The target was lysozyme from Aeromonas, possibly a single domain of the protein.

Target sequence: MSLTENIKSGEGTKEYQRHIGTFDNGMFLRYKDSLGYWTIGYGHLIKPNESYTRITEDKAEEFLMMDIEQAKRGAIAIHGPMFHKVSPRIQNLLIEMVFQLGEDTARTFRRFNAALAEGDYDQAARELVSSRWYKQTPNRVKGHIDTLINQR

Starting binder, an 84-residue minibinder: MSEESRAELERAFDEIVRQFDANPRASGGIAQLLLPSNIRLLAEAISPDLNTLTLEVEVGDYIVTLTHDRRTGKSSMRVRPKPR

Folding the sequences together gives this model.
């Protein structure tokens, strides 16, 4: 599955959102996320200077691509040159981590980040197993743990 | 943008504004119903204080941003070409 497909699956596919009523008549409707923040499309946090109530699928795709690029820049800022040396699957994991948690929070995973820098994917997986991130979103993080375990 | 397309959009927007002014809380989605089929709604924004309505629409090769303020009764239109 591509990076965008993984993020859509985690944030809510069009089909899922149609089922729960946040996609209707060809448009995504804004909704509050689990923390009470206004959200629209595929996990796009509505900024204070935005007031979107409805957007098309094309606009949601545009926001997703912009938000992924921001998350990628954040992952590069955290991991430096190592980001470019790991496999595409690990790159996507790091991007998804920043997408979901934000750059500042992802940076605080010091033992996980250090394990990756040493190429110790088993230790990186163990750090995710014990994380609050895993406890809060176990299905999403389990996929990342599996990715790390399968890098051997 | 052609004069005919501009006039058609302005007529639709005038009706959307009338309905927004009358009941801004119930106006979400009205633009989708009232815009002609050759004009595609891309985004709708309604300010939290319910005073500002903004629509972004596609008209041919152009993106048009329409804004209306209930407090002043003023509307504006900004036209730009679609990105390539």
């Amino acid at each position: 599955m591509s990076l965008t497909e993984n993020i859509k699956s985690g944030e809510g596919t069009k089909e899922y959102q149609r089922h729960i009523g946040t996609f209707d008549n060809g448009m995504f409707l804004r909704y509050k996320d689990s923390l009470g923040y206004w959200t629209i499309g595929y996990g796009h946090l509505i900024k204070p200077n935005e007031s979107y109530t409805r957007i098309t699928e094309d606009k949601a795709e545009e926001f997703l691509m912009m938000d992924i690029e921001q998350a990628k820049r954040g992952a590069i800022a955290i991991h430096g040159p190592m980001f470019h040396k790991v496999s595409p699957r690990i790159q996507n994991l790091l991007i998804e981590m920043v997408f979901q948690l934000g750059e500042d929070t992802a940076r605080t995973f010091r033992r996980f980040n250090a394990a990756l820098a040493e190429g110790d994917y088993d230790q990186a997986a163990r750090e995710l197993v014990s994380s609050r991130w895993y406890k809060q979103t176990p299905n999403r993080v389990k996929g990342h743990i599996d990715t790390l375990i399968n890098q051997r | 943008m052609s004069e005919e397309s501009r006039a058609e959009l302005e007529r639709a927007f005038d009706e959307i504004v009338r309905q927004f002014d009358a009941n801004p809380r119930a106006s979400g989605g009205i633009a989708q119903l009232l815009l002609p089929s050759n004009i595609r709604l891309l985004a709708e924004a309604i300010s939290p204080d319910l005073n500002t309505l903004t629509l972004e629409v596609e008209v041919g090769d152009y993106i048009v941003t329409l804004t209306h303020d209930r407090r002043t009764g003023k509307s504006s239109m900004r036209v730009r070409p679609k990105p390539r």

All structures and binding changes described here were computed predictions, and none was measured.

Round 1 introduced Gln32Met/Arg40Lys into the binder, and predicted affinity fell. Gln32, in the second helix, had hydrogen-bonded to the backbone of target Asn25 and rested against Asn25 and Met27. Arg40, in the first strand, had formed a salt bridge with target Asp58. Methionine lacks the hydrogen-bonding amide and lysine has a shorter reach, so either could have contributed. The variant had no reliable docked position.

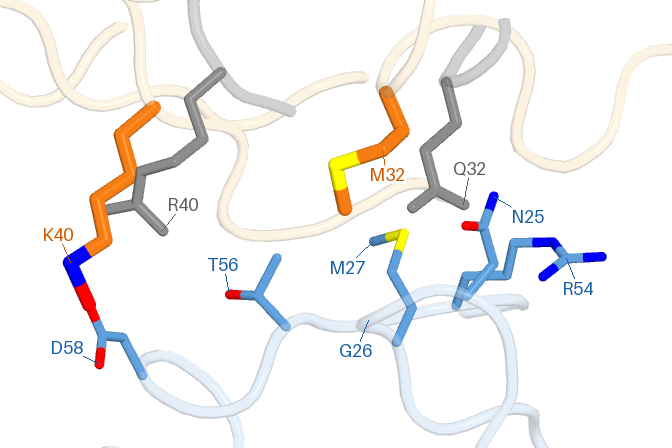
Gln32Met/Arg40Lys near target Asn25, Met27 and Asp58, with old side chains in gray, new ones in orange and target residues in blue. Only one of the repeated predictions is pictured each time, with dashes for its possible hydrogen bonds; the discussion ignores those that don't recur across predictions.

In round 2, Glu44Tyr lowered predicted affinity sharply. Binder Glu44, in the first strand, had paired its backbone with target Thr53 and Arg54, while its side chain hydrogen-bonded to Thr53 and lay against Arg54 in a salt bridge. A neutral aromatic ring could not supply that charge pairing, which may be why no dependable complex emerged.

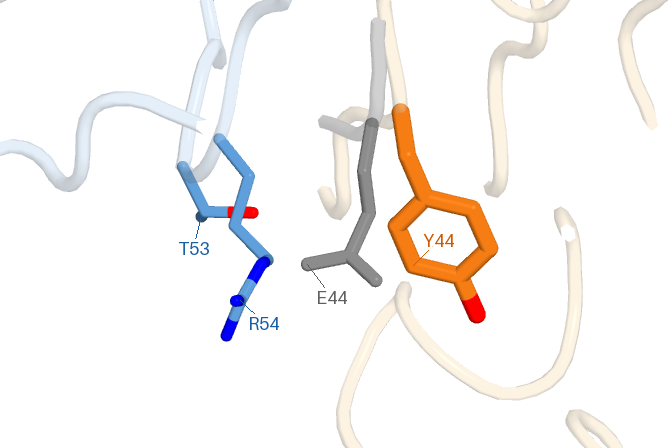
Glu44Tyr beside target Thr53 and Arg54.

Round 3 tested Leu42His/Glu44Tyr, with a strongly negative predicted effect. Binder Leu42 had shared a backbone hydrogen bond with target Thr56, and the variant could not be placed with confidence. Since Glu44Tyr had caused a large drop alone, the histidine's part remained unclear.

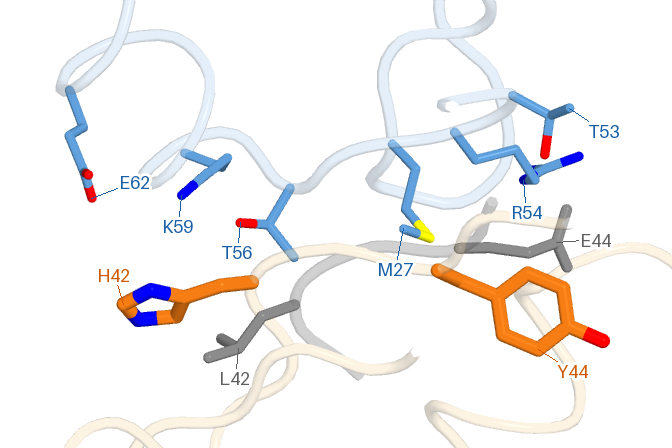
Leu42His/Glu44Tyr with target Thr53, Arg54, Thr56 and Lys59.

Leu42Gly, in round 4, also sent predicted affinity far down, leaving the binding mode uncertain. Glycine can still make the backbone hydrogen bond to target Thr56, but it is flexible and a poor strand former. It probably loosened the binder strand that presented this bond.

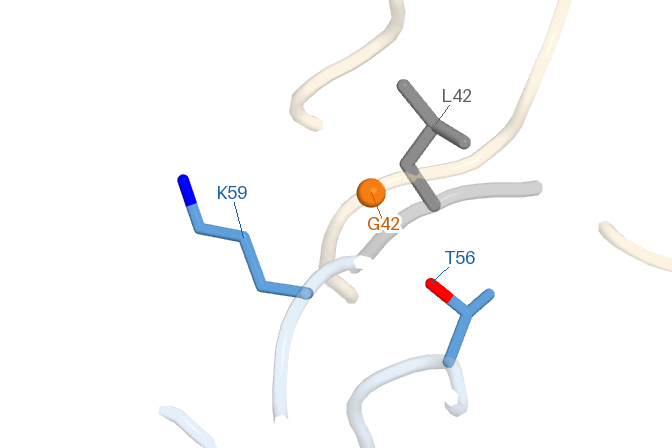
Leu42Gly near target Thr56 and Lys59.

Round 5 combined Gly28Glu/Ala43Trp/Glu44Gln/Ser47Asn, and predicted affinity dropped steeply. Binder Ala43 had sat against target Tyr52, while the loop residues Gly28 and Ser47 had only grazed target Arg54 and Ser51, respectively. Tryptophan may have crowded the strand pairing, and glutamine removed the charge facing Arg54. With no trustworthy complex, the causes could not be separated.

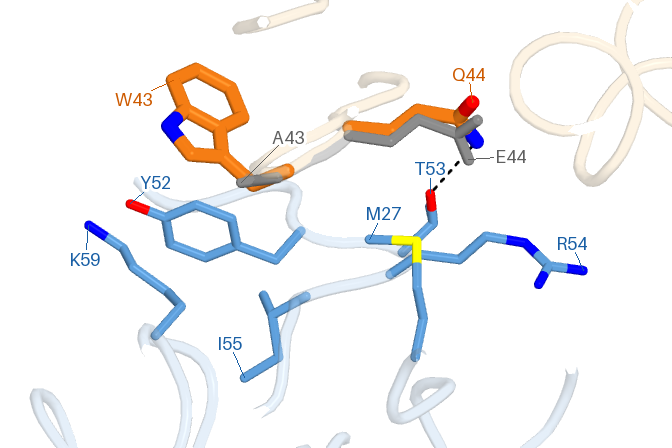
Ala43Trp/Glu44Gln with target Tyr52, Thr53 and Arg54.

The predicted effect of Glu44Lys in round 6 was strongly negative, and no convincing arrangement was found. The substitution put a positive charge where the binder's glutamate had paired with target Arg54. Together with the tyrosine result, this suggested that the site needed an acidic side chain.

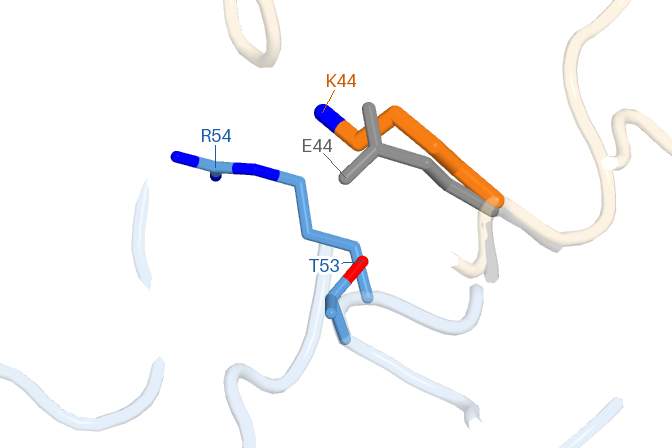
Glu44Lys laid onto the earlier design's pose, beside target Thr53 and Arg54.

Round 7 made Leu41Val/Ile46Leu, and predicted affinity fell a long way. Binder Leu41 had leaned on target Met27, and Ile46 had paired its backbone with target Ser51 while resting on Thr53. Valine has less reach than leucine, and leucine lacks the β-branching that suits isoleucine to a strand. Either could explain why the variant did not dock reliably.

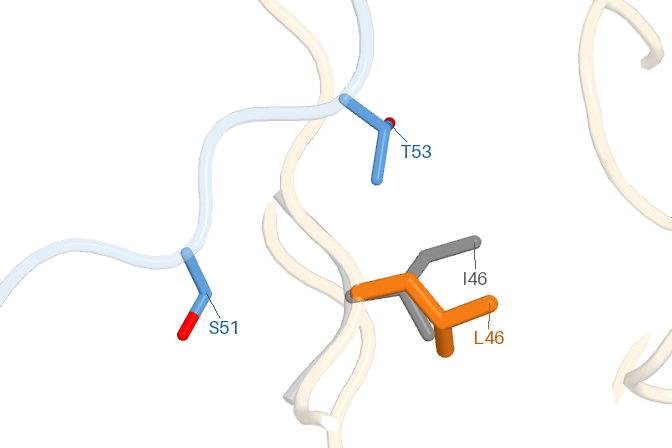
Ile46Leu next to target Ser51 and Thr53.

In round 8, Gly28Pro/Leu42Asn had a large negative predicted effect. Proline restricted a binder loop that had brushed target Arg54, and asparagine placed a weak strand former opposite target Thr56. Both might have disturbed the backbone, but the complex was too uncertain to show how.

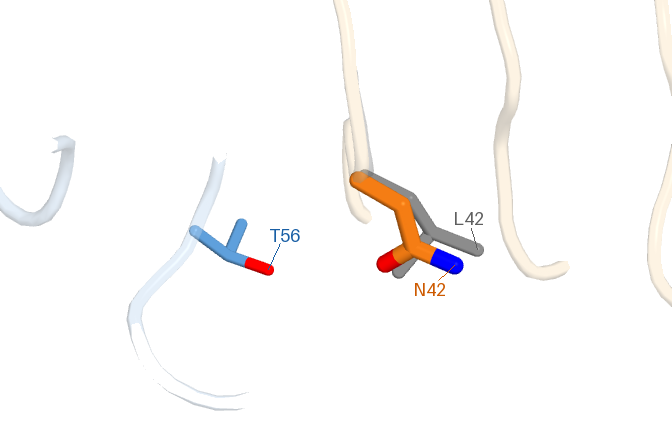
Leu42Asn beside target Thr56.

With Ala45Ser in round 9, predicted affinity rose. This residue of the binder's first strand lay against target Ser51 both before and after. A small hydroxyl group plausibly suited that polar loop, although no new hydrogen bond from it appeared to account for the gain. The variant replaced the starting design as the current lead.

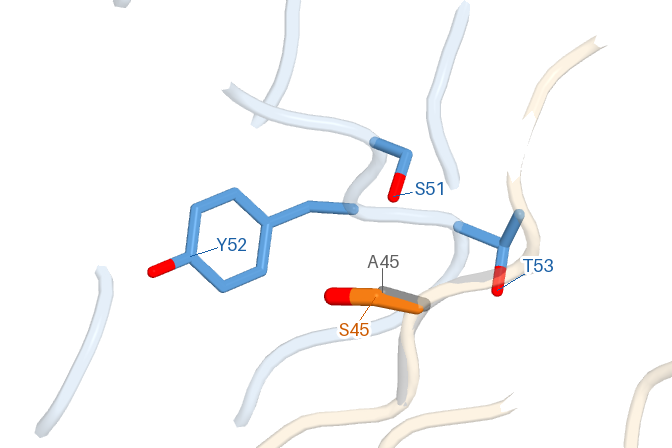
Ala45Ser with target Ser51, Tyr52 and Thr53.

Round 10 added Leu42Ile/Arg71Lys, and the predicted effect was positive. Binder Ile42 kept the backbone pairing with target Thr56, gave up a further hydrogen bond that Leu42 had made to it in the current lead, and gained packing against target Lys59. Isoleucine favors strands and can nestle against the hydrocarbon part of a lysine. Binder loop position 71 had no stable target contact either way, making Ile42 the likelier cause, though it was not isolated. Both substitutions were carried forward.

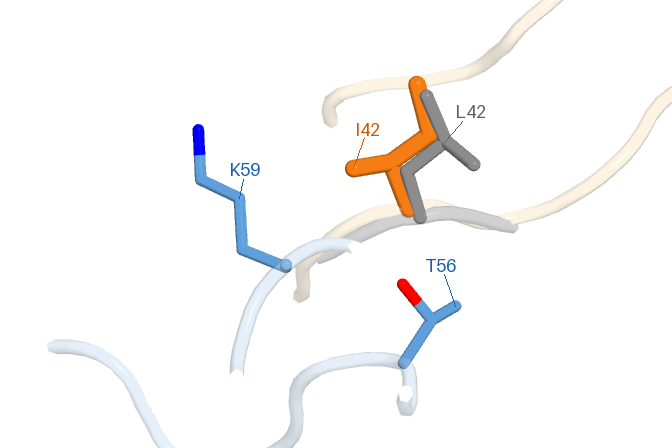
Leu42Ile near target Thr56 and Lys59.

Predicted affinity fell with Gln32Glu in round 11. Binder Gln32 had hydrogen-bonded to the backbone of target Asn25 and touched Met27. Glu32 instead lay against target Arg54 and formed a salt bridge with it, while binder Glu44 lost its own bridge to that arginine. The new acid apparently competed for an existing partner, at the cost of the glutamine's contacts.

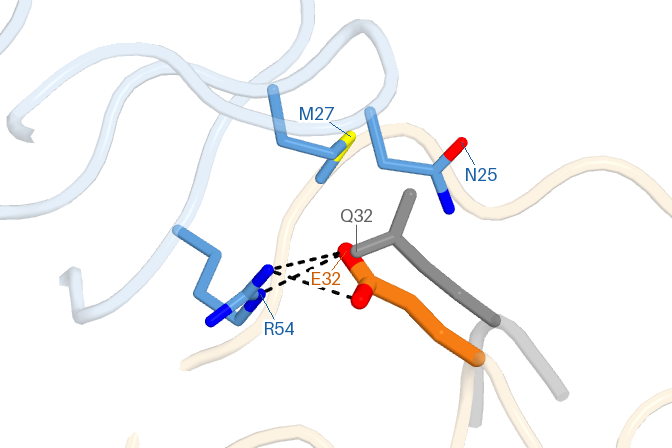
Gln32Glu among target Asn25, Met27 and Arg54.

Round 12 tried Leu41Ala/Ser47Arg, which cut predicted affinity heavily and left no credible docking. Alanine removed most of the binder side chain that had covered target Met27, and arginine added bulk and charge at the fringe near target Ser51. Lost hydrophobic packing would fit round 7 too, but Leu41 was not changed alone in either round.

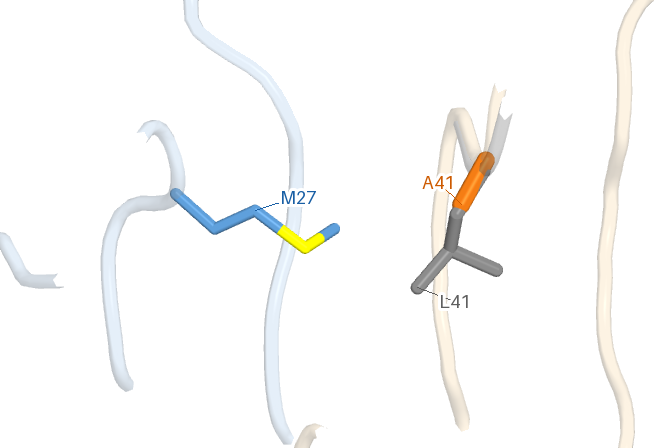
Leu41Ala facing target Met27.

For Gly29Ala/Ile42Leu in round 13, the predicted effect was strongly negative. Binder Gly29, in a loop, had only skimmed target Arg54, and Ile42 had packed against target Lys59. Alanine may have strained the loop, or the return to leucine may have cost that packing. The variant's placement was too doubtful to tell.

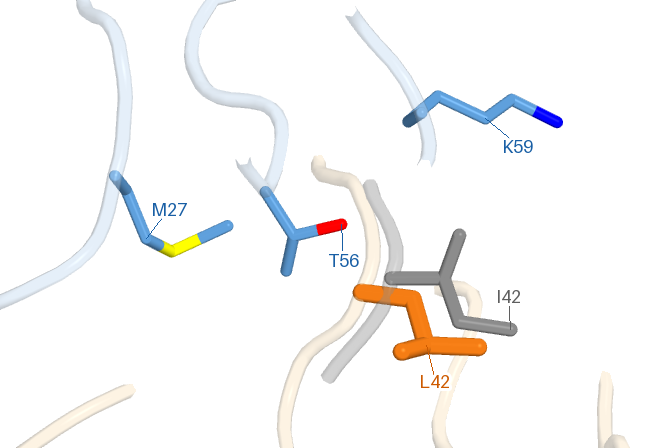
Ile42Leu with target Met27, Thr56 and Lys59.

Round 14 brought Gln19Lys/Lys71Arg, and predicted affinity rose. Neither binder position, one in the first helix and one in a loop, held a lasting target contact before or after, so the contacts did not explain the gain. The variant became the current lead, with the original Arg71 restored, which showed that Lys71 was dispensable.

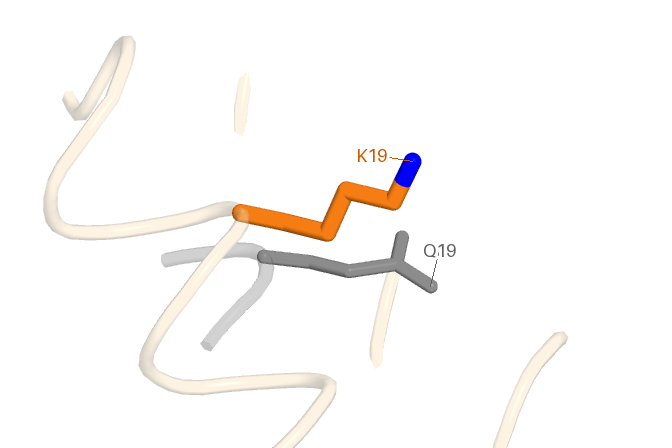
Gln19Lys, with no target residue close enough to be drawn.

In round 15, Ser45Val/Ser47Pro produced a large fall in predicted affinity. Binder Val45 touched target Tyr52 as well as Ser51, and Pro47 pressed on Ser51 where serine had only grazed it. Between them, however, binder Ile46 lost its packing on target Thr53. The bulkier, more rigid neighbors may have shifted the end of the strand, outweighing the added contact.

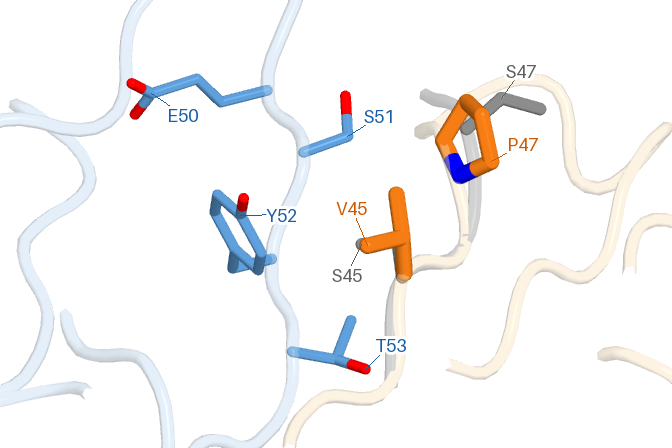
Ser45Val/Ser47Pro along target Ser51, Tyr52 and Thr53.

Round 16 applied Asn23Asp/Leu33Lys/Thr52Ile/Ser76Thr, with a positive predicted effect. These binder positions lay in a loop, the second helix, the second strand and the fourth strand, respectively, and none engaged the target consistently before or after. Isoleucine and threonine might have steadied the binder's sheet, but the contacts offered no explanation and no single substitution could be credited. All four entered the current lead.

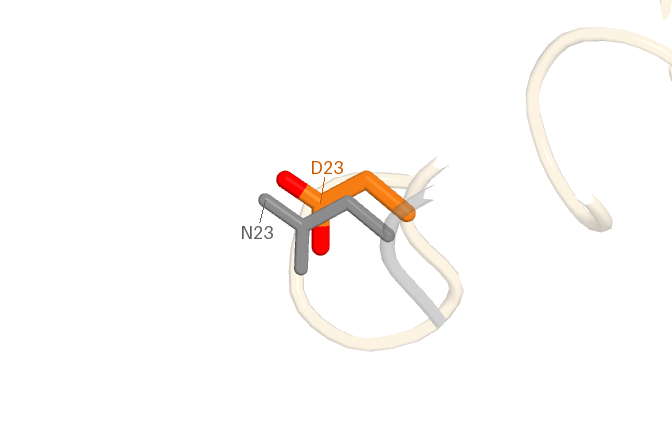
Asn23Asp, with no target residue near enough to be drawn.

Gly28Tyr/Glu44Tyr, in round 17, made predicted affinity plunge. Both binder positions had been near target Arg54, the glycine marginally and the glutamate through its salt bridge. No reliable complex formed, as with Glu44Tyr in round 2, so losing the acid was probably sufficient.

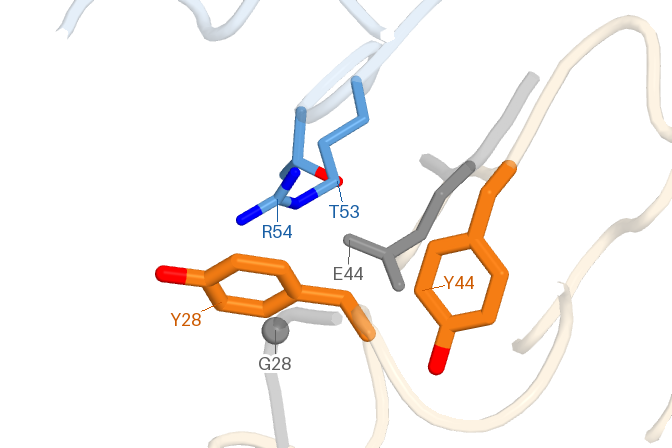
Gly28Tyr/Glu44Tyr near target Thr53 and Arg54.

Round 18 tested Ile42His alone, and the predicted effect was strongly negative. Binder His42 retained the backbone pairing with target Thr56 and gained another hydrogen bond to it, but no longer packed on target Lys59. This suggested that a branched hydrophobic side chain mattered more here than the extra bond.

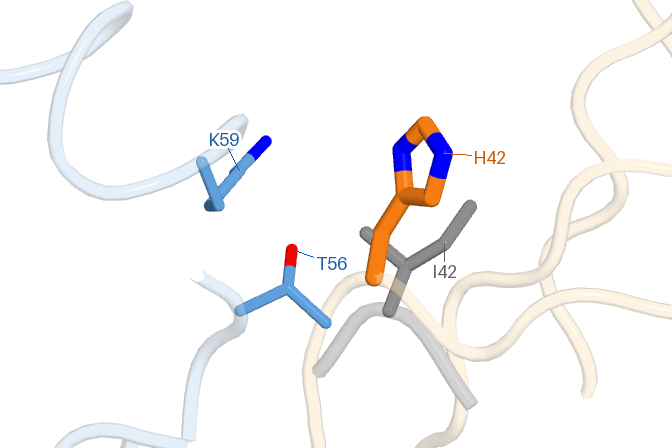
Ile42His beside target Thr56 and Lys59.

In round 19, Ile42Leu/Ser45Ala restored two starting residues, and predicted affinity fell substantially. Binder Ala45 still touched target Ser51, and Leu42 still paired with target Thr56, but the packing on Lys59 disappeared. The result agreed with rounds 9 and 10, without showing how the loss divided between the substitutions.

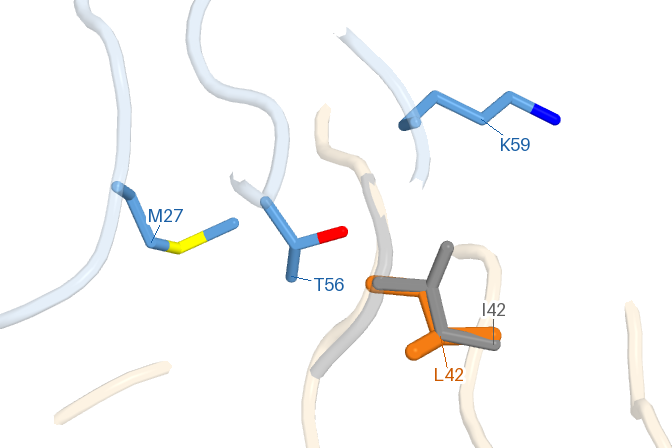
Ile42Leu near target Met27, Thr56 and Lys59.

The best design overall came from round 16. It carried Gln19Lys/Asn23Asp/Leu33Lys/Leu42Ile/Ala45Ser/Thr52Ile/Ser76Thr, and had a confidently modelled interface and much higher predicted affinity than the start.

Final binder sequence: MSEESRAELERAFDEIVRKFDADPRASGGIAQKLLPSNIRLIAESISPDLNILTLEVEVGDYIVTLTHDRRTGKSTMRVRPKPR

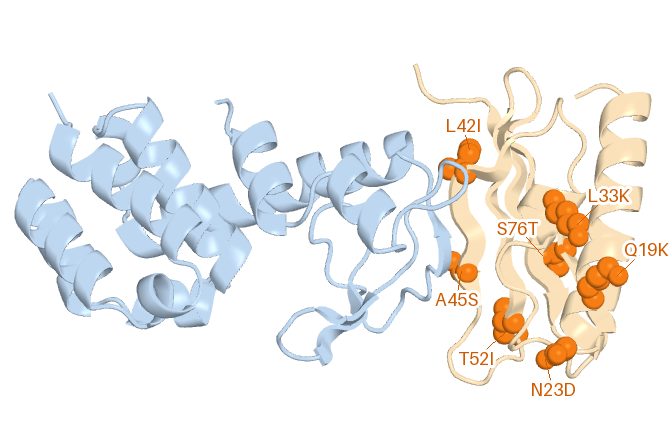
The whole final complex, with the target in pale blue, the binder in pale orange and side chains that differ from the start as orange spheres.

Against this target, the predictions favored a binder strand that paired its backbone with target Ser51, Thr53, Arg54 and Thr56 through binder positions 42, 44 and 46. The clearest side-chain preferences were glutamate at 44, for target Thr53 and Arg54, and the β-branched, hydrophobic isoleucine at 42, for target Lys59. At 45, a small polar serine was preferred beside target Ser51.

With less direct evidence, the predictions supported keeping the binder's hydrophobic Leu41 on target Met27, small Ala43 on Tyr52 and branched Ile46 on Thr53. Around the strand, the neutral amide of binder Gln32 served target Asn25 and Met27, binder Arg40 paired with target Asp58, and binder Glu56, never varied, paired with target Lys59.

The predictions disfavored replacing the acid at binder position 44, adding a competing acid at 32, and putting glycine or histidine at 42. Variants that shortened Leu41 or altered Gly28, Gly29 or Ser47 also lost predicted affinity, though always alongside other substitutions. The favored designs kept the strand pairing intact, with modest side-chain adjustments along it.